Mutations in a minibinder against an FeS cluster biogenesis domain-containing protein

The target is an FeS cluster biogenesis domain-containing protein.

Target sequence: MLTLTPSASTVVKEIVDRSGAPAGAGLRIDTEDAAGTEFGVAIAPAPEERDSVVEQEGARVYLAENAAKALDDKTLDAHVAEDGRVAFDILPQRV

Starting binder sequence: SNGYEADYYVFRIPRDDGSYKYILVALFRFKGEDLLFAQLVYDSPDDWEFEVDDYGNARWRRKQ

Folding the sequences together gives this model.
């Protein structure tokens, strides 16, 4: 299942908190295609019925069913780029 | 260009051919509300700039 680095957890929590969403909100990742190549990102107030929930270090990520499959062997990482923008990377998990 | 305040995030997603696609995300304030807008692009994030019109319609637009 998708994991988050500590840096990614911190940034996801910040995005959700700054969005002003109610308690229980999370960053929702979905995909429109079965291959999981066209990801979308939004703030969701709660997981949908078939969403997978990743909760790590205060961060909440809700994964639509196809996104959960596509990201099952991935890690979400984050860093601050030189221009001050936060960049998320989707990396293969180590094993 | 409209004097709005926003924070910017980017997701870098590897493609099967070794290139990348990106989700450009803006968390911005419009008329007292915090809003998120995300857009998928297939070239460098540095080529895009975020804009919001007077009605709150958001987009990432390629720099000219």
């Amino acid at each position: 299942m998708l994991t988050l680095t500590p840096s990614a957890s911190t940034v996801v929590k910040e995005i959700v908190d700054r969005s002003g969403a109610p308690a229980g909100a999370g960053l929702r990742i979905d995909t429109e295609d079965a291959a999981g190549t066209e990801f979308g990102v939004a703030i969701a107030p709660a997981p949908e019925e078939r969403d997978s929930v990743v909760e790590q270090e205060g961060a909440r990520v809700y994964l639509a069913e196809n996104a959960a499959k596509a990201l099952d062997d991935k890690t979400l990482d984050a860093h601050v780029a030189e221009d001050g923008r936060v960049a998320f990377d989707i990396l293969p998990q180590r094993v | 260009s409209n004097g709005y305040e926003a924070d910017y995030y980017v997701f870098r997603i590897p493609r099967d051919d070794g290139s990348y696609k990106y989700i450009l995300v803006a968390l911005f304030r419009f008329k007292g509300e915090d809003l998120l807008f995300a857009q998928l692009v297939y070239d460098s994030p540095d080529d895009w700039e975020f804009e919001v019109d007077d009605y709150g319609n958001a987009r990432w637009r390629r720099k000219q």

All structures and binding outcomes here are computed predictions, not measurements.

The first candidate changes the binder from K to L at position 21, in strand 2, and from L to V at position 40, in strand 3. The predicted effect on binding is neutral. L21 gives up the lysine's hydrogen bond to the backbone of target T37, but still rests against that residue and also reaches target F39. Position 40 only grazes the target with either side chain. New nonpolar contact may offset the lost bond. The starting design remains the parent sequence.

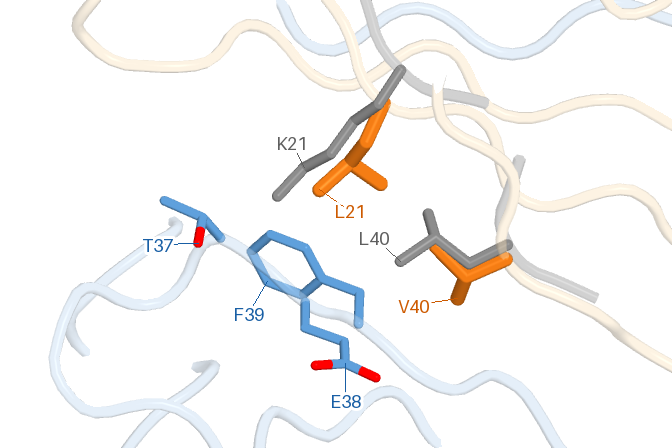
K to L at position 21 and L to V at position 40, with old side chains in gray, new ones in orange, and target T37, E38 and F39 in blue. Each close-up shows one of several predicted models, with close polar atoms joined by dashes; only those that persist from model to model count as bonds in the text.

With D to H at position 46, in a loop, the binder is predicted to hold the target as before. The aspartate sits near the like charge of target D83, whereas histidine packs against it, and binder P45 gains a backbone hydrogen bond to target R85. These changes look helpful, so the contacts do not explain the flat result. The mutation is not kept.

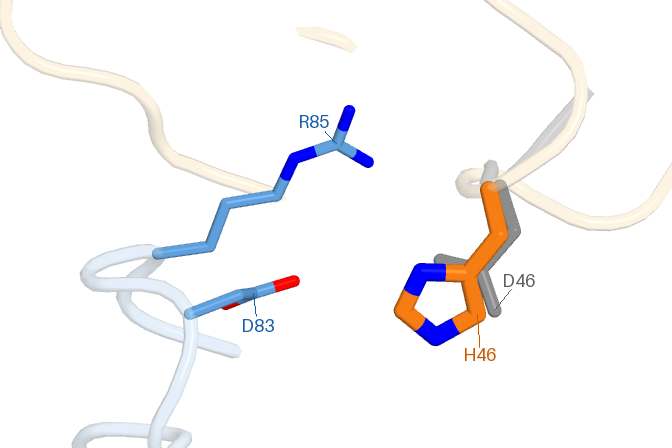
D to H at position 46, beside target D83 and R85.

Combining F to N at position 11, in strand 1, with L to V at position 40 makes the binder stick less tightly in the prediction. In the parent sequence, F11 sits among the hydrophobic target residues V41, L76 and F88. The candidate cannot be placed reliably on the target, so its contacts are unknown. A small polar amide probably suits that patch poorly, though the two mutations are not tested separately. Both are dropped.

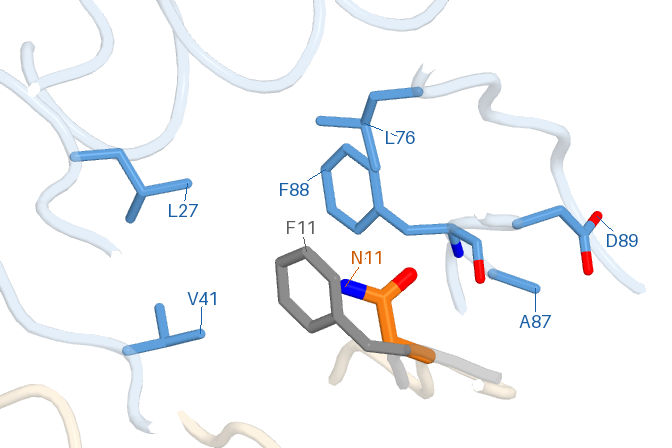
F to N at position 11, overlaid on the parent's pose near target V41, L76 and F88.

The next candidate pairs F to D at position 11 with I to V at position 23, in strand 2. The computed effect on binding is detrimental, and again no dependable bound structure emerges. Aspartate would bring a charge into the hydrophobic patch, while valine shortens a side chain that leans on target F39. Burying the charge seems the likelier cost, but either could contribute. The parent sequence stands.

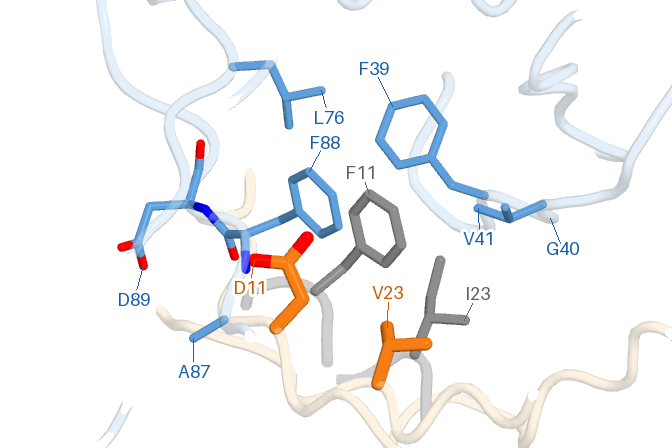
F to D at position 11 and I to V at position 23, overlaid on the parent's pose near target F39, V41, L76 and F88.

Once D to W at position 34, in strand 3, is introduced, the binder is predicted to bind far more tightly. The aspartate touches only target S19, while tryptophan lies against both R18 and S19 on the target's helix. Binder I23 and A38 also pick up contact with target V41. The broad indole ring plausibly covers the helix surface, including the long arginine side chain, as a short polar residue cannot. This candidate becomes the parent sequence.

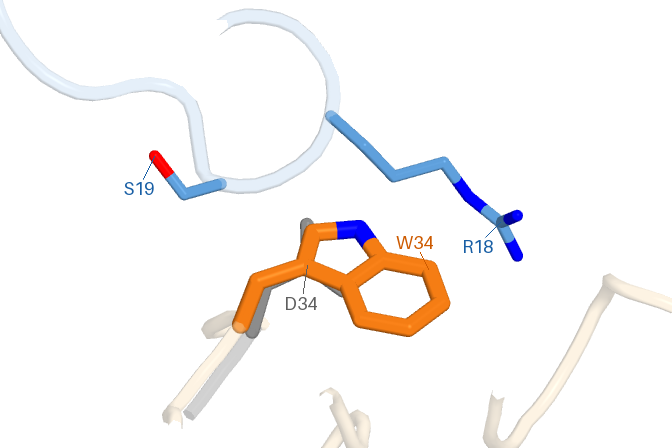
D to W at position 34, beside target R18 and S19.

Put simply, F to I at position 11 loosens the binder's modelled grip. Isoleucine keeps contact with target F88 and reaches I90, but loses V41 and L76. Binder R12 adds a backbone hydrogen bond with target I90, and binder L36 meets target V41, without making up the difference. Hydrophobicity alone appears insufficient here, perhaps because the shorter, branched side chain cannot span the patch as the ring does. F11 stays.

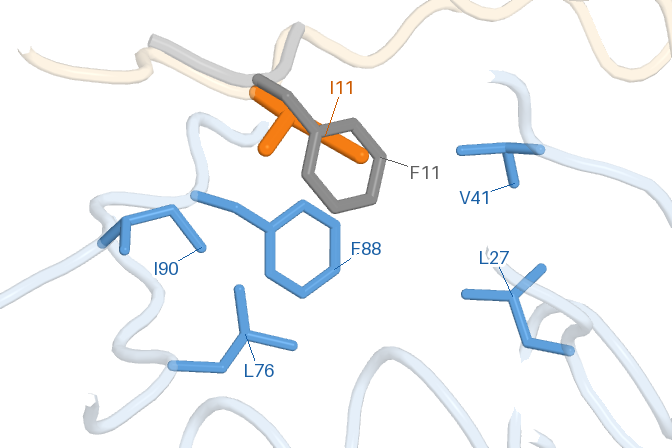
F to I at position 11, among target L27, V41, L76, F88 and I90.

The effect of G to N at position 3 on predicted binding is neutral. This loop position near the binder's N terminus makes no lasting contact with the target as either residue, which fits the result. The parent sequence is unchanged.

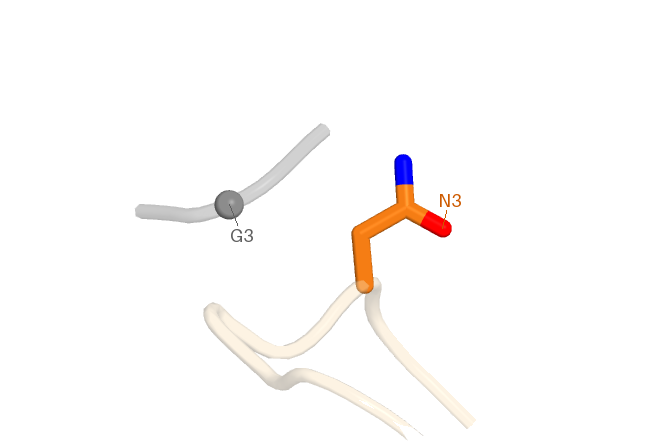
G to N at position 3, with the parent overlaid on the candidate's pose and no target residue near enough to draw.

With I to A at position 23, the binder is expected to bind the target more tightly. Isoleucine touches target F39 and V41, and alanine keeps only F39, which binder F11 now reaches too. Several contacts disappear: the hydrogen bonds from binder K21 and Y42 to target T37 and E38, respectively, and the packing of binder A38 on target V41. The smaller side chain may let the target's F39 settle against the binder's F11, a fit apparently worth more than the losses. A23 joins W34 in the parent sequence.

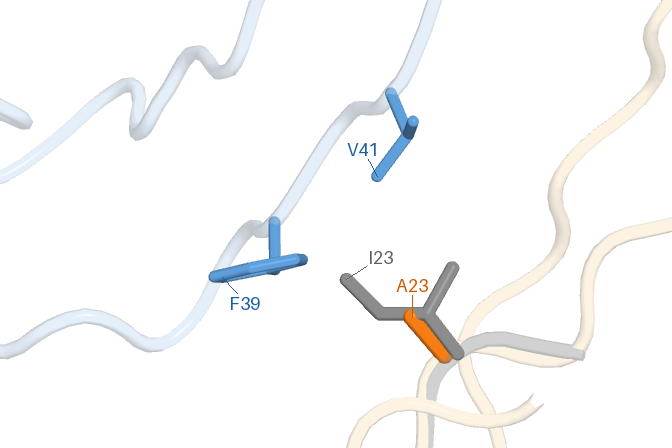
I to A at position 23, beside target F39 and V41.

Together, F to I at position 11 and L to Q at position 40 make the binder stick far less tightly in the model. I11 contacts target F88 and I90 but gives up F39, V41 and L76, and binder Y8 loses its backbone hydrogen bond with target V86. At position 40, contact shifts from target E38 to F39. Both the hydrophobic packing and the strand pairing seem to suffer, though this candidate alone cannot divide the cost between the mutations. Neither is carried forward.

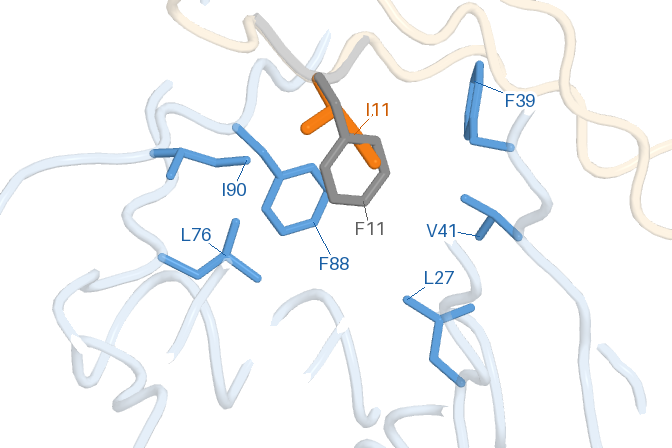
F to I at position 11, with target F39, V41, L76, F88 and I90.

The next candidate makes F to I at position 11 by itself, now alongside A23. The predicted effect is strongly detrimental. I11 touches target F39, F88 and I90, yet V41 and L76 are lost again, as is the backbone bond between binder Y8 and target V86. Extra packing by binder L36, A38 and L40 does not compensate. This mutation is therefore enough for a large loss, and the ring may matter more once position 23 is small. The parent sequence keeps F11.

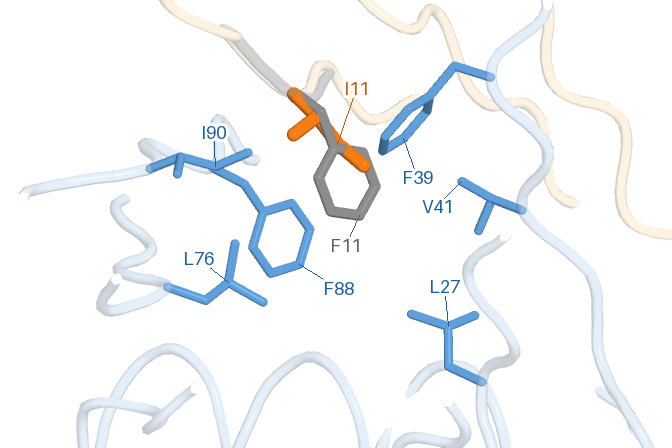
F to I at position 11, surrounded by target L27, F39, V41, L76, F88 and I90.

Once L to F at position 40 is made, the binder is predicted to bind far more loosely. Leucine rests against E38 in a target loop, while the phenylalanine candidate has no trustworthy bound arrangement. The larger, rigid ring may not fit this edge of the interface, but there are no reliable contacts to confirm that. L40 is retained.

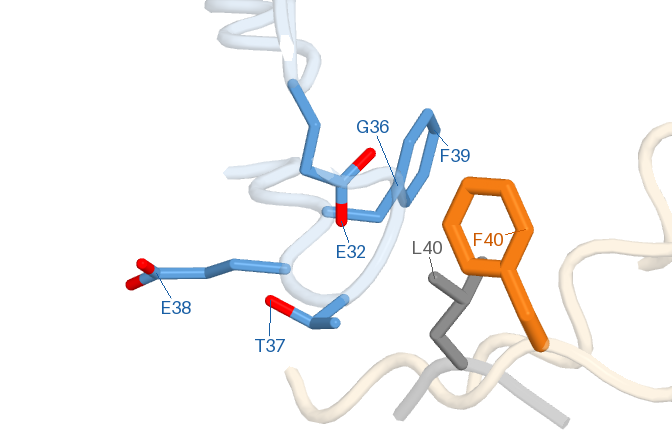
L to F at position 40, near target G36, T37, E38 and F39.

Pairing V to D at position 10, in strand 1, with Y to N at position 42, in a loop, makes the binder stick more tightly in the prediction. D10 preserves the valine's packing on target R85 and A87 and its backbone hydrogen bonds with V86 and F88, and adds a salt bridge to R85. Binder P45 and D46 also engage that arginine, through packing and a salt bridge respectively. Binder K21 gains contact with target T37, while binder I13 loses target I90. Y42 only brushes target T37, and N42 has no steady partner. Charge pairing around the arginine is a plausible source of the gain, but neither mutation is isolated. Both enter the parent sequence.

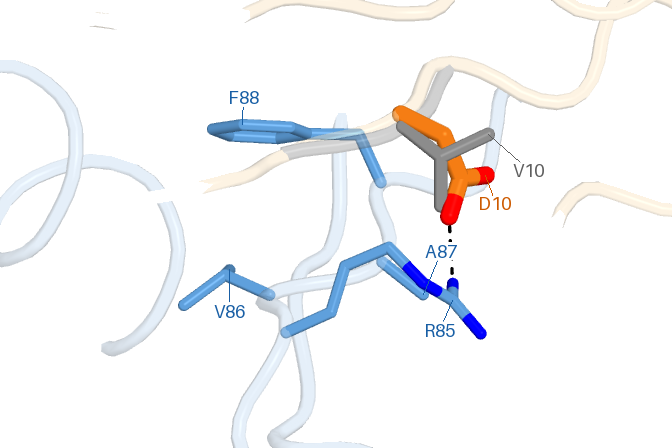
V to D at position 10, beside target R85, V86, A87 and F88.

The effect of L to K at position 36, in strand 3, on computed binding is strongly detrimental. Leucine lies against target V41 and I43, and with lysine the model finds no convincing placement for the binder. A charged amine is probably costly to bury against these nonpolar side chains. The mutation is discarded.

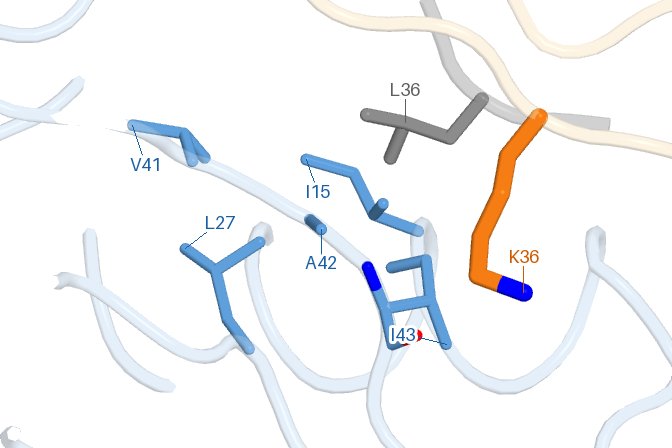
L to K at position 36, near target I15, V41, A42 and I43.

With D to H at position 7 and F to I at position 11, both in strand 1, the binder is expected to hold the target far more loosely. H7 replaces the salt bridge to target R18 with a hydrogen bond and packing. I11 gains target I90 but loses F39, V41 and L76, and binder P45 comes away from target R85. The earlier isoleucine candidates suggest that position 11 could account for the loss, leaving the histidine's own effect unknown. The parent sequence stays as it is.

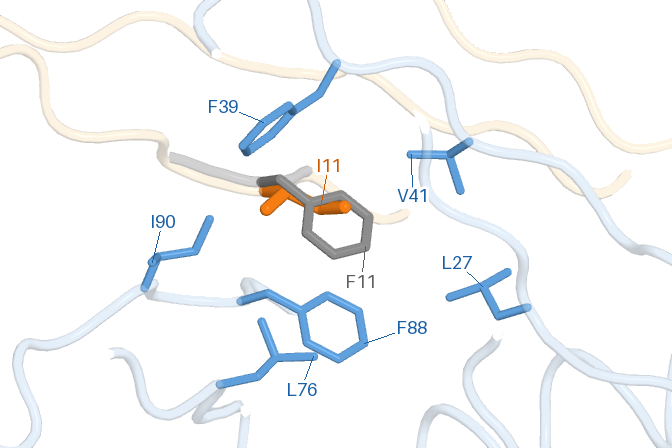
F to I at position 11, shown with target F39, V41, L76, F88 and I90.

Taken together, L to Q at position 40 and W to Y at position 48, in strand 4, make the modelled binder stick less tightly. Leucine packs against target E38 and F39. Glutamine keeps the E38 contact and forms hydrogen bonds to the backbone of target T37 and F39. Position 48 has no persistent target contact before or after, although it could affect the binder's own fold. Neither mutation is kept.

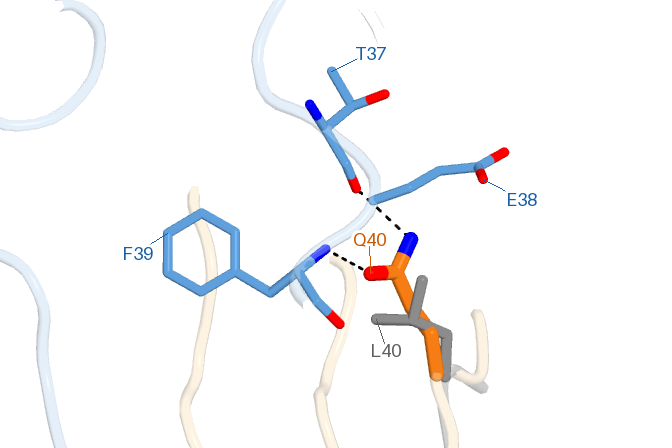
L to Q at position 40, beside target T37, E38 and F39.

The predicted effect of L to Q at position 40 alone is detrimental, so a loss does not require the change at position 48. Glutamine touches target E38 and F39 and hydrogen bonds to their backbone, but binder F11 loses contact with target F39. The new bonds may not repay the cost of removing water from the amide and giving up leucine's nonpolar surface. The parent sequence keeps L40.

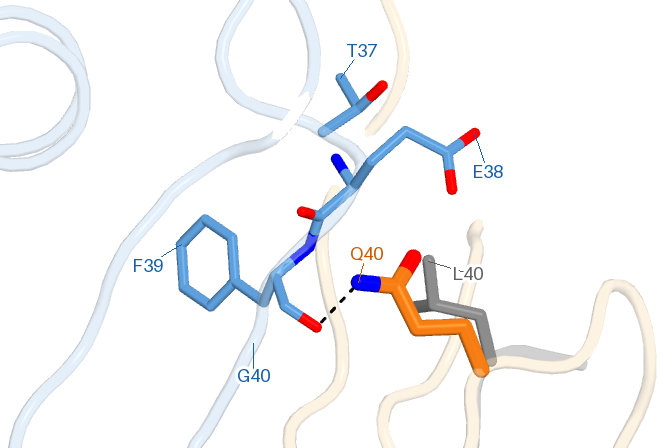
L to Q at position 40, with target T37, E38, F39 and G40.

Once W to Q at position 34 is introduced, the binder is predicted to bind far more loosely. The ring that covers target R18 and S19 is gone, and no reliable complex is obtained. Since both aspartate and neutral glutamine fare much worse than tryptophan, its advantage probably comes from its large aromatic surface more than from the removal of a negative charge. W34 stays.

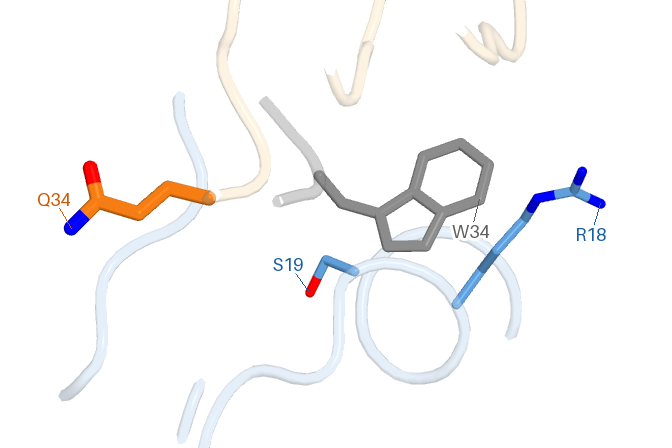
W to Q at position 34, overlaid on the parent's pose beside target R18 and S19.

The best design in the series carries V to D at position 10, I to A at position 23, D to W at position 34 and Y to N at position 42. It is predicted to bind far better than the start, and its interface is modelled with confidence.

Final binder sequence: SNGYEADYYDFRIPRDDGSYKYALVALFRFKGEWLLFAQLVNDSPDDWEFEVDDYGNARWRRKQ

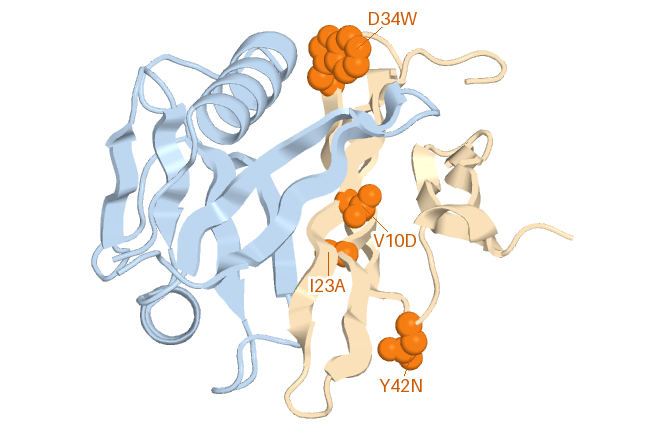
The whole final complex, with the target in pale blue, the binder in pale orange, and side chains that differ from the start as orange spheres.

The predictions favor a binder whose first strand pairs with the target's strand at V86 and F88, through the backbone of binder positions 8, 10 and 12. Aromatic side chains along this strand cover hydrophobic surface: Y9 meets target V11, I15, V86 and F88, and F11 spans target F39, V41, L76 and F88. Every candidate that replaces F11 fares worse. On the neighboring binder strands, the predictions favor a small alanine at position 23 beside target F39, a broad tryptophan at 34 against target R18 and S19, a nonpolar leucine at 36 on target V41 and I43, and a moderately sized aliphatic residue at 40 by target E38 and F39.

Around this core, the favored design matches the target's charges, with binder D7 facing R18, binder D10 and D46 facing R85, binder R12 facing D89 and binder K21 facing E38, although no candidate isolates the value of any one salt bridge. The changes to avoid, by these predictions, are removing the ring at position 11 or 34, placing lysine at 36, and putting a bulky ring or a polar amide at 40, even when the amide adds hydrogen bonds.